# Recognition of RimI by a helical minibinder

The target was ribosomal protein S18 acetylase RimI from Synergistales.

Target sequence: MNFFREGGGEPWGFEQGEASGTIEIKSVNPADYESEIVDLYRRAYKGLEEYADTDIETIKRYLGWLYRRADGGFLVAFDGSRIVGFVSIDHKWLSPESHIVGEIHEILVDPDYQGKRIGKLLLEKAVDLLAKRGVKMIELWAGEKNFHAQNFYKSQGFEEKEKRGKWIRFIKNL

Starting binder: MKTREELLEELLEDFLFELLMWIKIYLSDSDNYPTGFKDFFKYFQKQLKQFKKRFKEIFGEDFQ

Backbone model:
Amino acid sequence: MNFFREGGGEPWGFEQGEASGTIEIKSVNPADYESEIVDLYRRAYKGLEEYADTDIETIKRYLGWLYRRADGGFLVAFDGSRIVGFVSIDHKWLSPESHIVGEIHEILVDPDYQGKRIGKLLLEKAVDLLAKRGVKMIELWAGEKNFHAQNFYKSQGFEEKEKRGKWIRFIKNL
Amino acid sequence: MKTREELLEELLEDFLFELLMWIKIYLSDSDNYPTGFKDFFKYFQKQLKQFKKRFKEIFGEDFQ
């Protein structure tokens, strides 16, 4: 299940009030950055708690599960030593149609870094990795009231497929 | 090195977590309730098969 905020903005880099330094995206084990990633998760979902876990121990277990499913595809964005976002993939997820699909289980960005294109960088890396792993279709779910995330996914070539309760399913064919 | 108990707990947590994620989606969509049960049952059967396969890979023995 996905939450994402992305504002419009300049490419990350120089001259226009961009984040300091270069953004690096690395594969990590979230247990190595547990406190920072739990804090990031909670801050990213502030005001959207109906789409997220709020119990710290539950969040830790969720991150562990994300890591094990990702098989090296738990990707974290760094601004220097600061963790500013992450994305988690799963190239073996079973769709409702009983086909194996690529799932983006979680993608989120530090609220203080909105509008700096970090979400786009993370999503591009996730899509590229899923494609390299032989995935033919990528799926993600967005909250029905999260219009910013929905618009972002549409701008990145995802198509709204269906709604289930409070969740909207988006698909991208590769 | 993880113990047998730790490996089993991890395997069970992953199995349950995957089922719970599907239940959350299913329970959110009352209009597709009969189809949701059918899809969940197929999902459950496949996940149980994967669990048994992972169990054998980790412990070298068949799960009941």

All structures and binding changes described here were predicted by computer, and none was measured.

## Helix 1 and the target's Trp65 helix

The first design, D14M, altered Asp14 in binder helix 1, which lay against the target's Trp65 and formed a salt bridge with its Arg68. It was predicted to bind worse than the starting binder, which remained the baseline. No reliable pose emerged, but methionine probably suffered from having no charge to pair with the arginine.

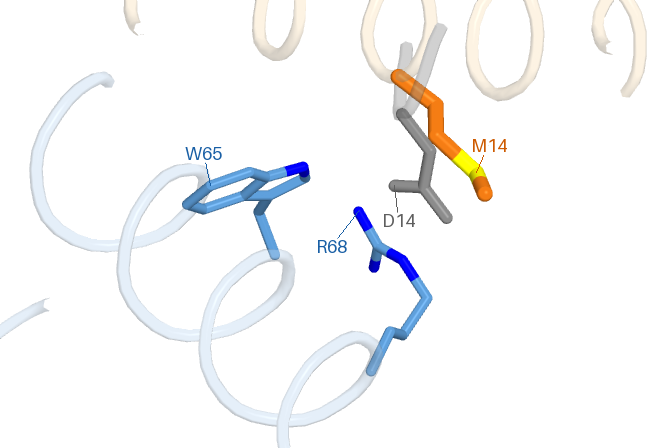
D14M beside the target's Trp65 and Arg68, with the old side chain gray, the new one orange and target residues blue. The close-ups each come from a single predicted structure, whose polar contacts are dashed; the discussion ignores those that don't recur across predictions.

D14H+D39H replaced the same aspartate along with Asp39 in binder helix 2, which only grazed the target's Arg164. The pair was expected to reduce affinity sharply. The binder could not be placed with confidence; losing acids near target arginines was a plausible cause.

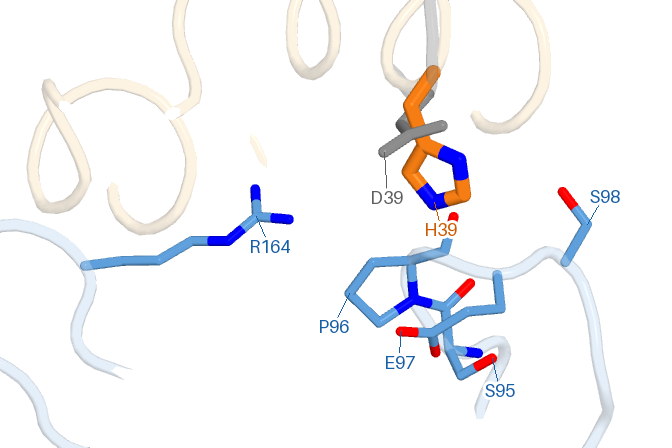
D39H, laid onto the earlier design's pose, with target residues Ser95, Pro96, Glu97, Ser98 and Arg164.

In E18L+K42T, the binder gave up Glu18, which hydrogen-bonded to the target's Trp65, leaned on Trp65 and Trp93, and paired with Arg69. It also gave up Lys42, which brushed the target's Ser98. Predicted binding was about the same, and neither edit was kept. Leu18 still rested on both tryptophans, while Thr42 had no lasting contact. The salt bridge to Arg69 therefore seemed dispensable.

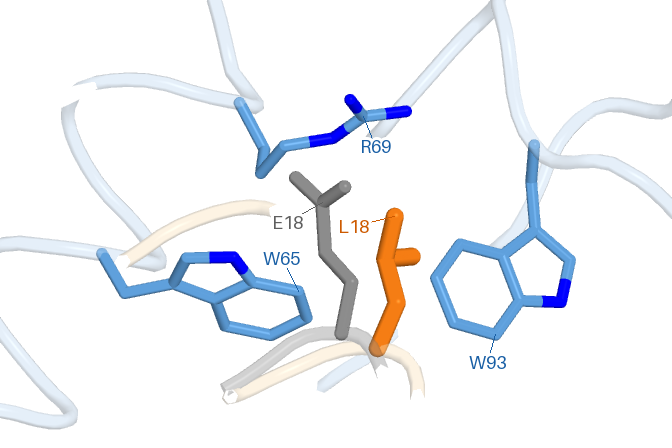
E18L with the target's Trp65, Arg69 and Trp93.

E10F+K24W put aromatic rings at two helix 1 positions: Glu10, which lay against the target's Arg68, and Lys24, at the edge of contact with the target's Asp53. This design came out far behind in the prediction. Its pose was uncertain, but each edit swapped a charge complementary to the nearby target residue for bulk, and either could have been responsible.

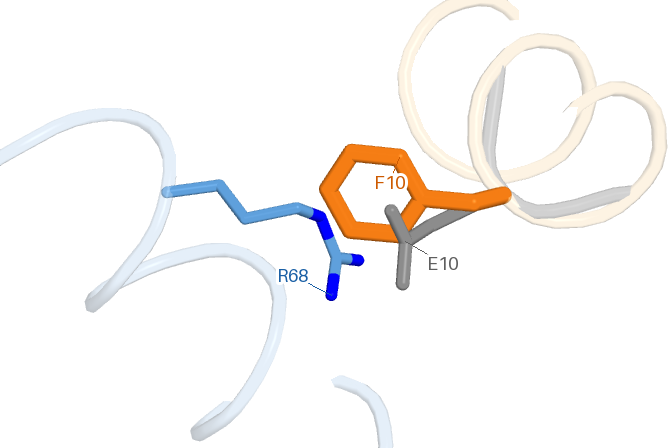
E10F, laid onto the earlier design's pose, with the target's Arg68.

E13D+D14N shortened the binder's Glu13, which formed a salt bridge with the target's Arg61, and neutralized Asp14, the partner of the target's Arg68. It was predicted to diminish binding. Without a dependable pose, shorter reach and lost charge both remained possible explanations.

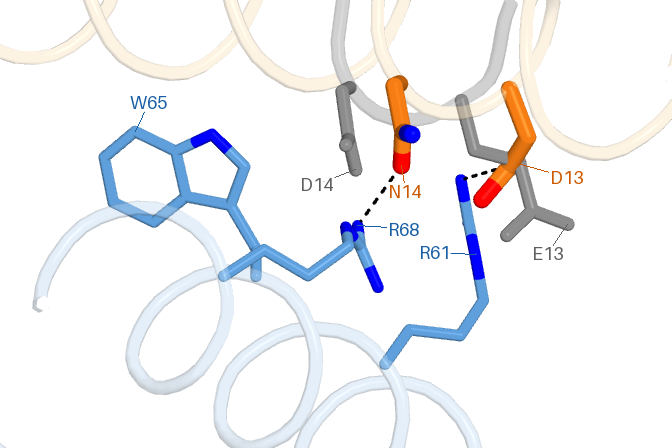
E13D and D14N with the target's Arg61, Trp65 and Arg68.

D14H alone again changed the binder residue that touched the target's Trp65 and Arg68. It was expected to reduce affinity, and the baseline stood. The pose was again unresolved, though a mostly neutral ring would be a poor partner for arginine. The drop was smaller than with D14H+D39H, suggesting that D39H had carried its own cost there.

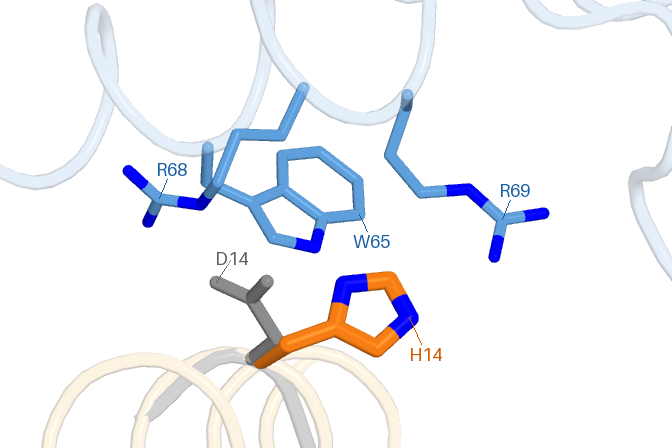
D14H, laid onto the earlier design's pose, with the target's Trp65, Arg68 and Arg69.

## The central contacts of both helices

F17I+Y43H changed the binder's Phe17, which lay across the target's Arg61, Tyr62 and Trp65, and its Tyr43, which rested on the target's Leu94 from helix 2. The design was predicted to bind better and became the baseline. Of those partners, Ile17 kept only Trp65, and His43 stayed on Leu94. The binder's Glu13 now also packed against the target's Arg61. Smaller side chains may have let the helices settle more comfortably, although neither edit could be credited alone.

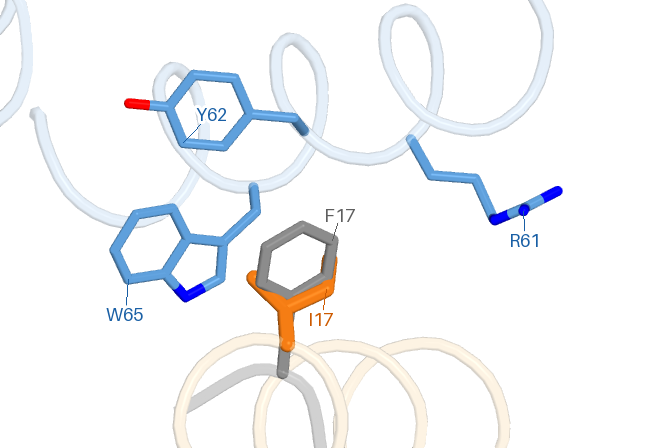
F17I with the target's Arg61, Tyr62 and Trp65.

D14N+E61S removed the binder's Asp14, still engaged with the target's Trp65 and Arg68, and its Glu61, a loop residue with no regular target contact. The pair was predicted to diminish binding greatly. Asn14 stayed against Trp65 and hydrogen-bonded to Arg68, while Ser61 remained unengaged. A neutral hydrogen bond was probably a poor substitute for the salt bridge, though E61S may have contributed.

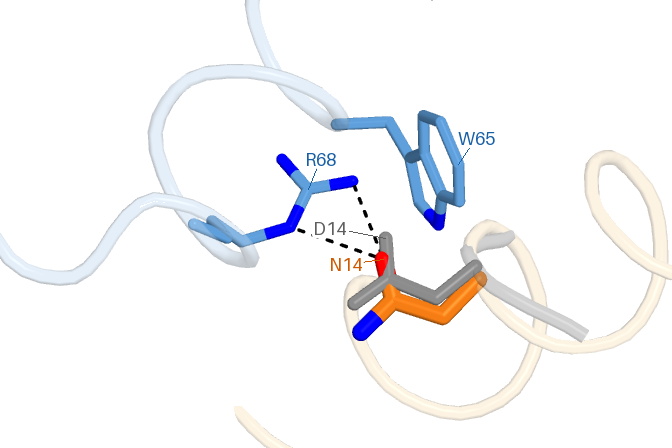
D14N with the target's Trp65 and Arg68.

M21K+D29L replaced the binder's Met21, which touched the target's Met1 and Trp65, and Asp29, a loop residue without a consistent partner. It came out behind in the prediction and was set aside. Lys21 lay against the target's Trp65 and Trp93, and Leu29 found no partner. Among other shifts, the binder's Glu13 and Lys24 lost salt bridges to the target's Arg68 and Asp53, while Glu10 gained one to Arg68. A positive charge may have been unwelcome on this aromatic patch bordered by arginines.

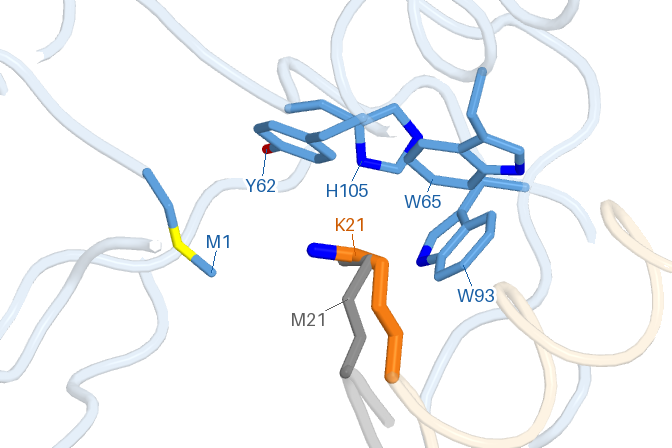
M21K with the target's Met1, Tyr62, Trp65, Trp93 and His105.

E18T+K46E revisited the binder's Glu18, which touched the target's Trp65, Arg69 and Trp93, and reversed the charge of Lys46 in helix 2, then hydrogen-bonded to the target's Ser98. The combination was expected to enhance affinity, and both edits entered the baseline. Thr18 gave up the salt bridge but kept the hydrogen bond to Trp65 and the packing on Trp93, and Glu46 rested on Ser98. The binder's Asp14 gained a backbone hydrogen bond to Trp65, and its Gln47 reached the target's Leu94. A compact polar residue may have fitted the tryptophans more closely, or the charge reversal may have suited this arginine-rich surface.

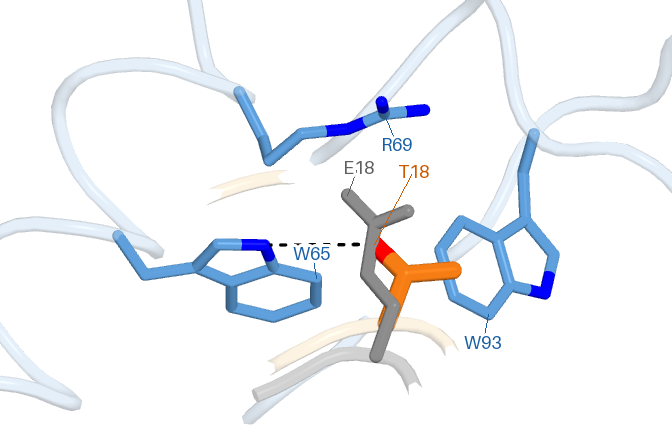
E18T with the target's Trp65, Arg69 and Trp93.

## Helix 2 and the connecting loop

F44Y added a hydroxyl to Phe44, a residue of binder helix 2 with no persistent target contact. The design came out level in the prediction and was not adopted. Tyr44 likewise stayed clear of the target, which probably explained the indifference.

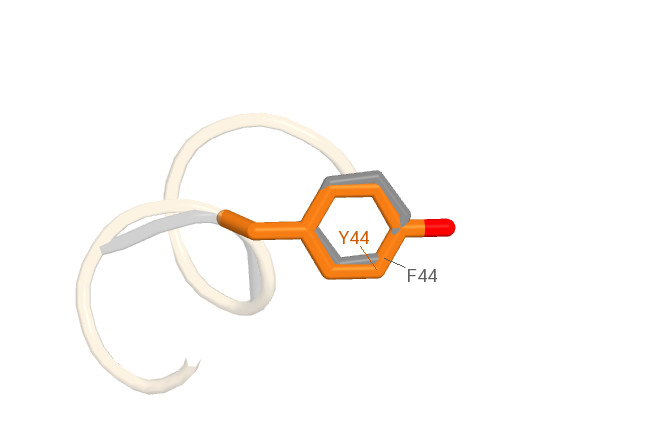
F44Y, with no target residue near enough to draw.

S30A trimmed Ser30, which sat in the binder's connecting loop without a regular partner. Predicted affinity was essentially unchanged, as was the baseline. Ala30 made no lasting contact either, so the hydroxyl apparently contributed little.

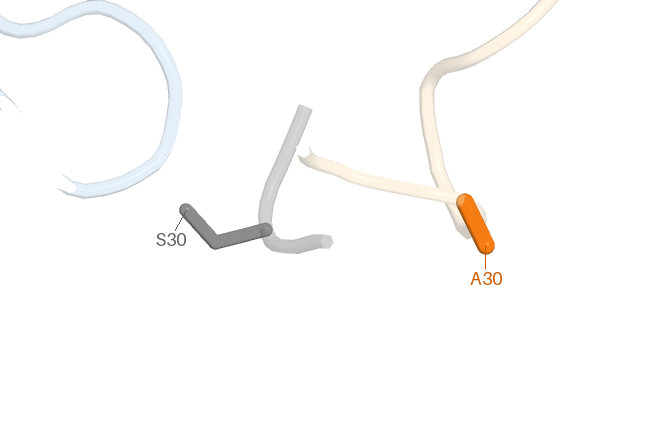
S30A, with the old binder laid onto the new pose and no target residue near enough to draw.

D39E+Q50H lengthened the binder's Asp39, by now salt-bridged to the target's Arg164, and replaced Gln50, which skimmed the target's Leu94. It was predicted to bind about as well as the baseline and was not carried forward. Glu39 kept the bridge, and His50 only brushed the target's Lys92, Leu94 and Ile100. The binder's Asp14 switched its salt bridge from the target's Arg68 to Arg69. Preserving both ion pairs in some form may have kept the balance.

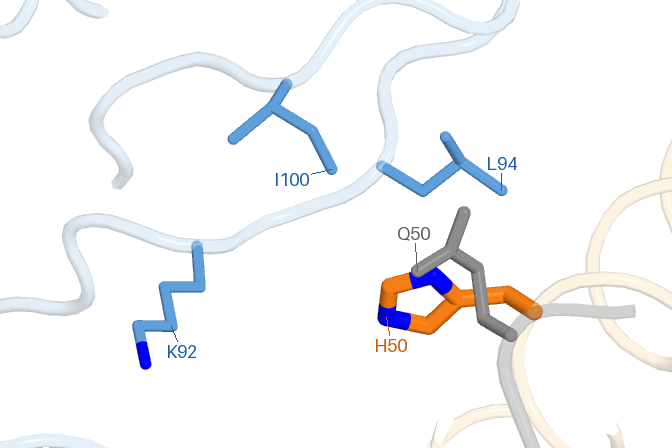
Q50H with the target's Lys92, Leu94 and Ile100.

## Along the face of helix 1

D14I+S30Y changed the binder's Asp14, anchored to the target's Trp65 and Arg68, together with the unengaged Ser30. The design was predicted to bind far worse. It gave no trustworthy pose. Loss of the acid fitted the earlier results at position 14, although a bulky tyrosine in the loop could have added to the penalty.

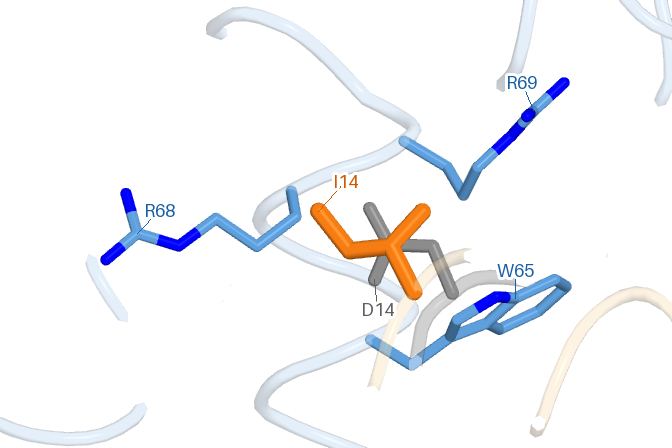
D14I with the target's Trp65, Arg68 and Arg69.

Y26W+E46S enlarged the binder's Tyr26, which lay on the target's Arg164, and shortened Glu46, which lay on the target's Ser98. It was expected to reduce affinity, so the baseline held. Trp26 touched both Arg164 and the target's Pro96, and Ser46 hydrogen-bonded to Ser98. Other contacts appeared too, but the binder's Ser28 lost its hydrogen bond to the backbone of the target's Lys166. That loss or the missing negative charge may have mattered, but the contacts gave no clear explanation.

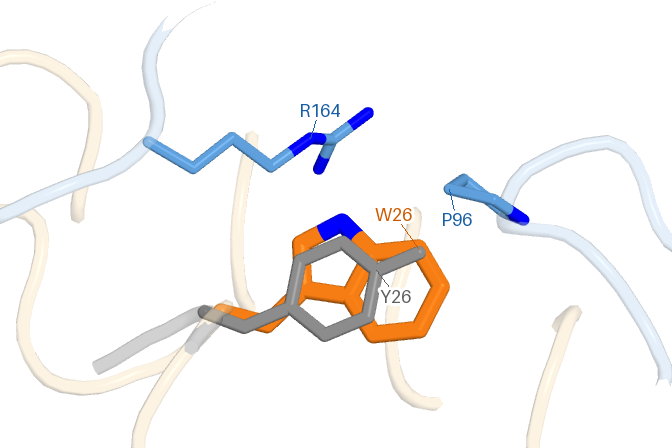
Y26W with the target's Pro96 and Arg164.

M21V shortened the binder's Met21, still in contact with the target's Met1 and Trp65. This single edit was predicted to boost binding and was kept. Val21 nestled against the target's Trp65 and Trp93, and the binder's Lys24 and Ser28 gained hydrogen bonds to the target's Trp167 and Arg164, both involving backbone atoms. Lysine had reached the same two tryptophans in a design that fell behind, so valine's advantage probably lay in being compact and nonpolar, letting the helix sit closer.

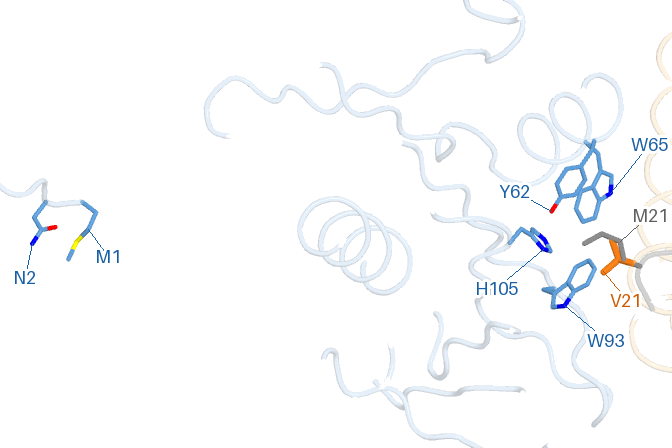
M21V with the target's Met1, Asn2, Tyr62, Trp65, Trp93 and His105.

## What RimI wants from a binder

The best design carried F17I+E18T+M21V+Y43H+K46E. It was predicted to bind far better than the starting binder, with a confidently modelled interface.

Final binder: MKTREELLEELLEDFLITLLVWIKIYLSDSDNYPTGFKDFFKHFQEQLKQFKKRFKEIFGEDFQ

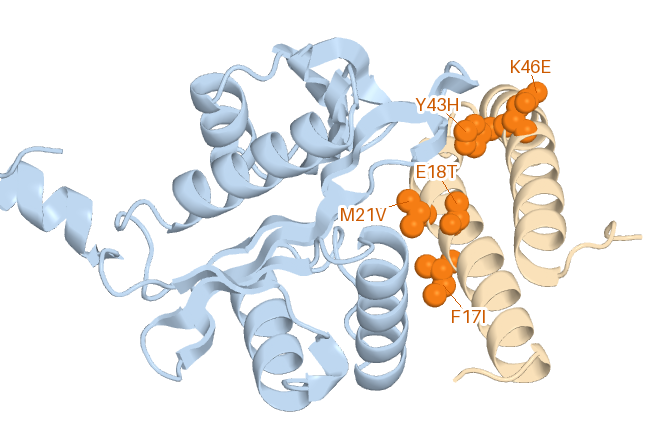
The final complex, with the target pale blue, the binder pale orange and the side chains that differ from the start as orange spheres.

Above all, the predictions favored aspartate at binder position 14, against the target's Trp65 and Arg68. Every design with methionine, histidine, asparagine or isoleucine there fell behind. They also favored keeping the binder's Glu10 and Glu13 near the target's Arg68 and Arg61, and its Lys24 opposite Asp53, though these were changed only in pairs. Either acid served at binder position 39, facing the target's Arg164.

Over the target's Trp65 and Trp93, the predictions favored compact side chains: the binder's Ile17, Thr18 and Val21, of which only valine was tested alone. The binder's Trp22, Ile25 and Tyr26 extended the packing toward the target's Pro96, Trp141, Arg164 and Trp167, while its His43 and Gln47 covered Leu94.

The changes to avoid, by these predictions, were removing the charge at binder position 14 and, less certainly, placing lysine at 21 or bulky rings at 10 and 24.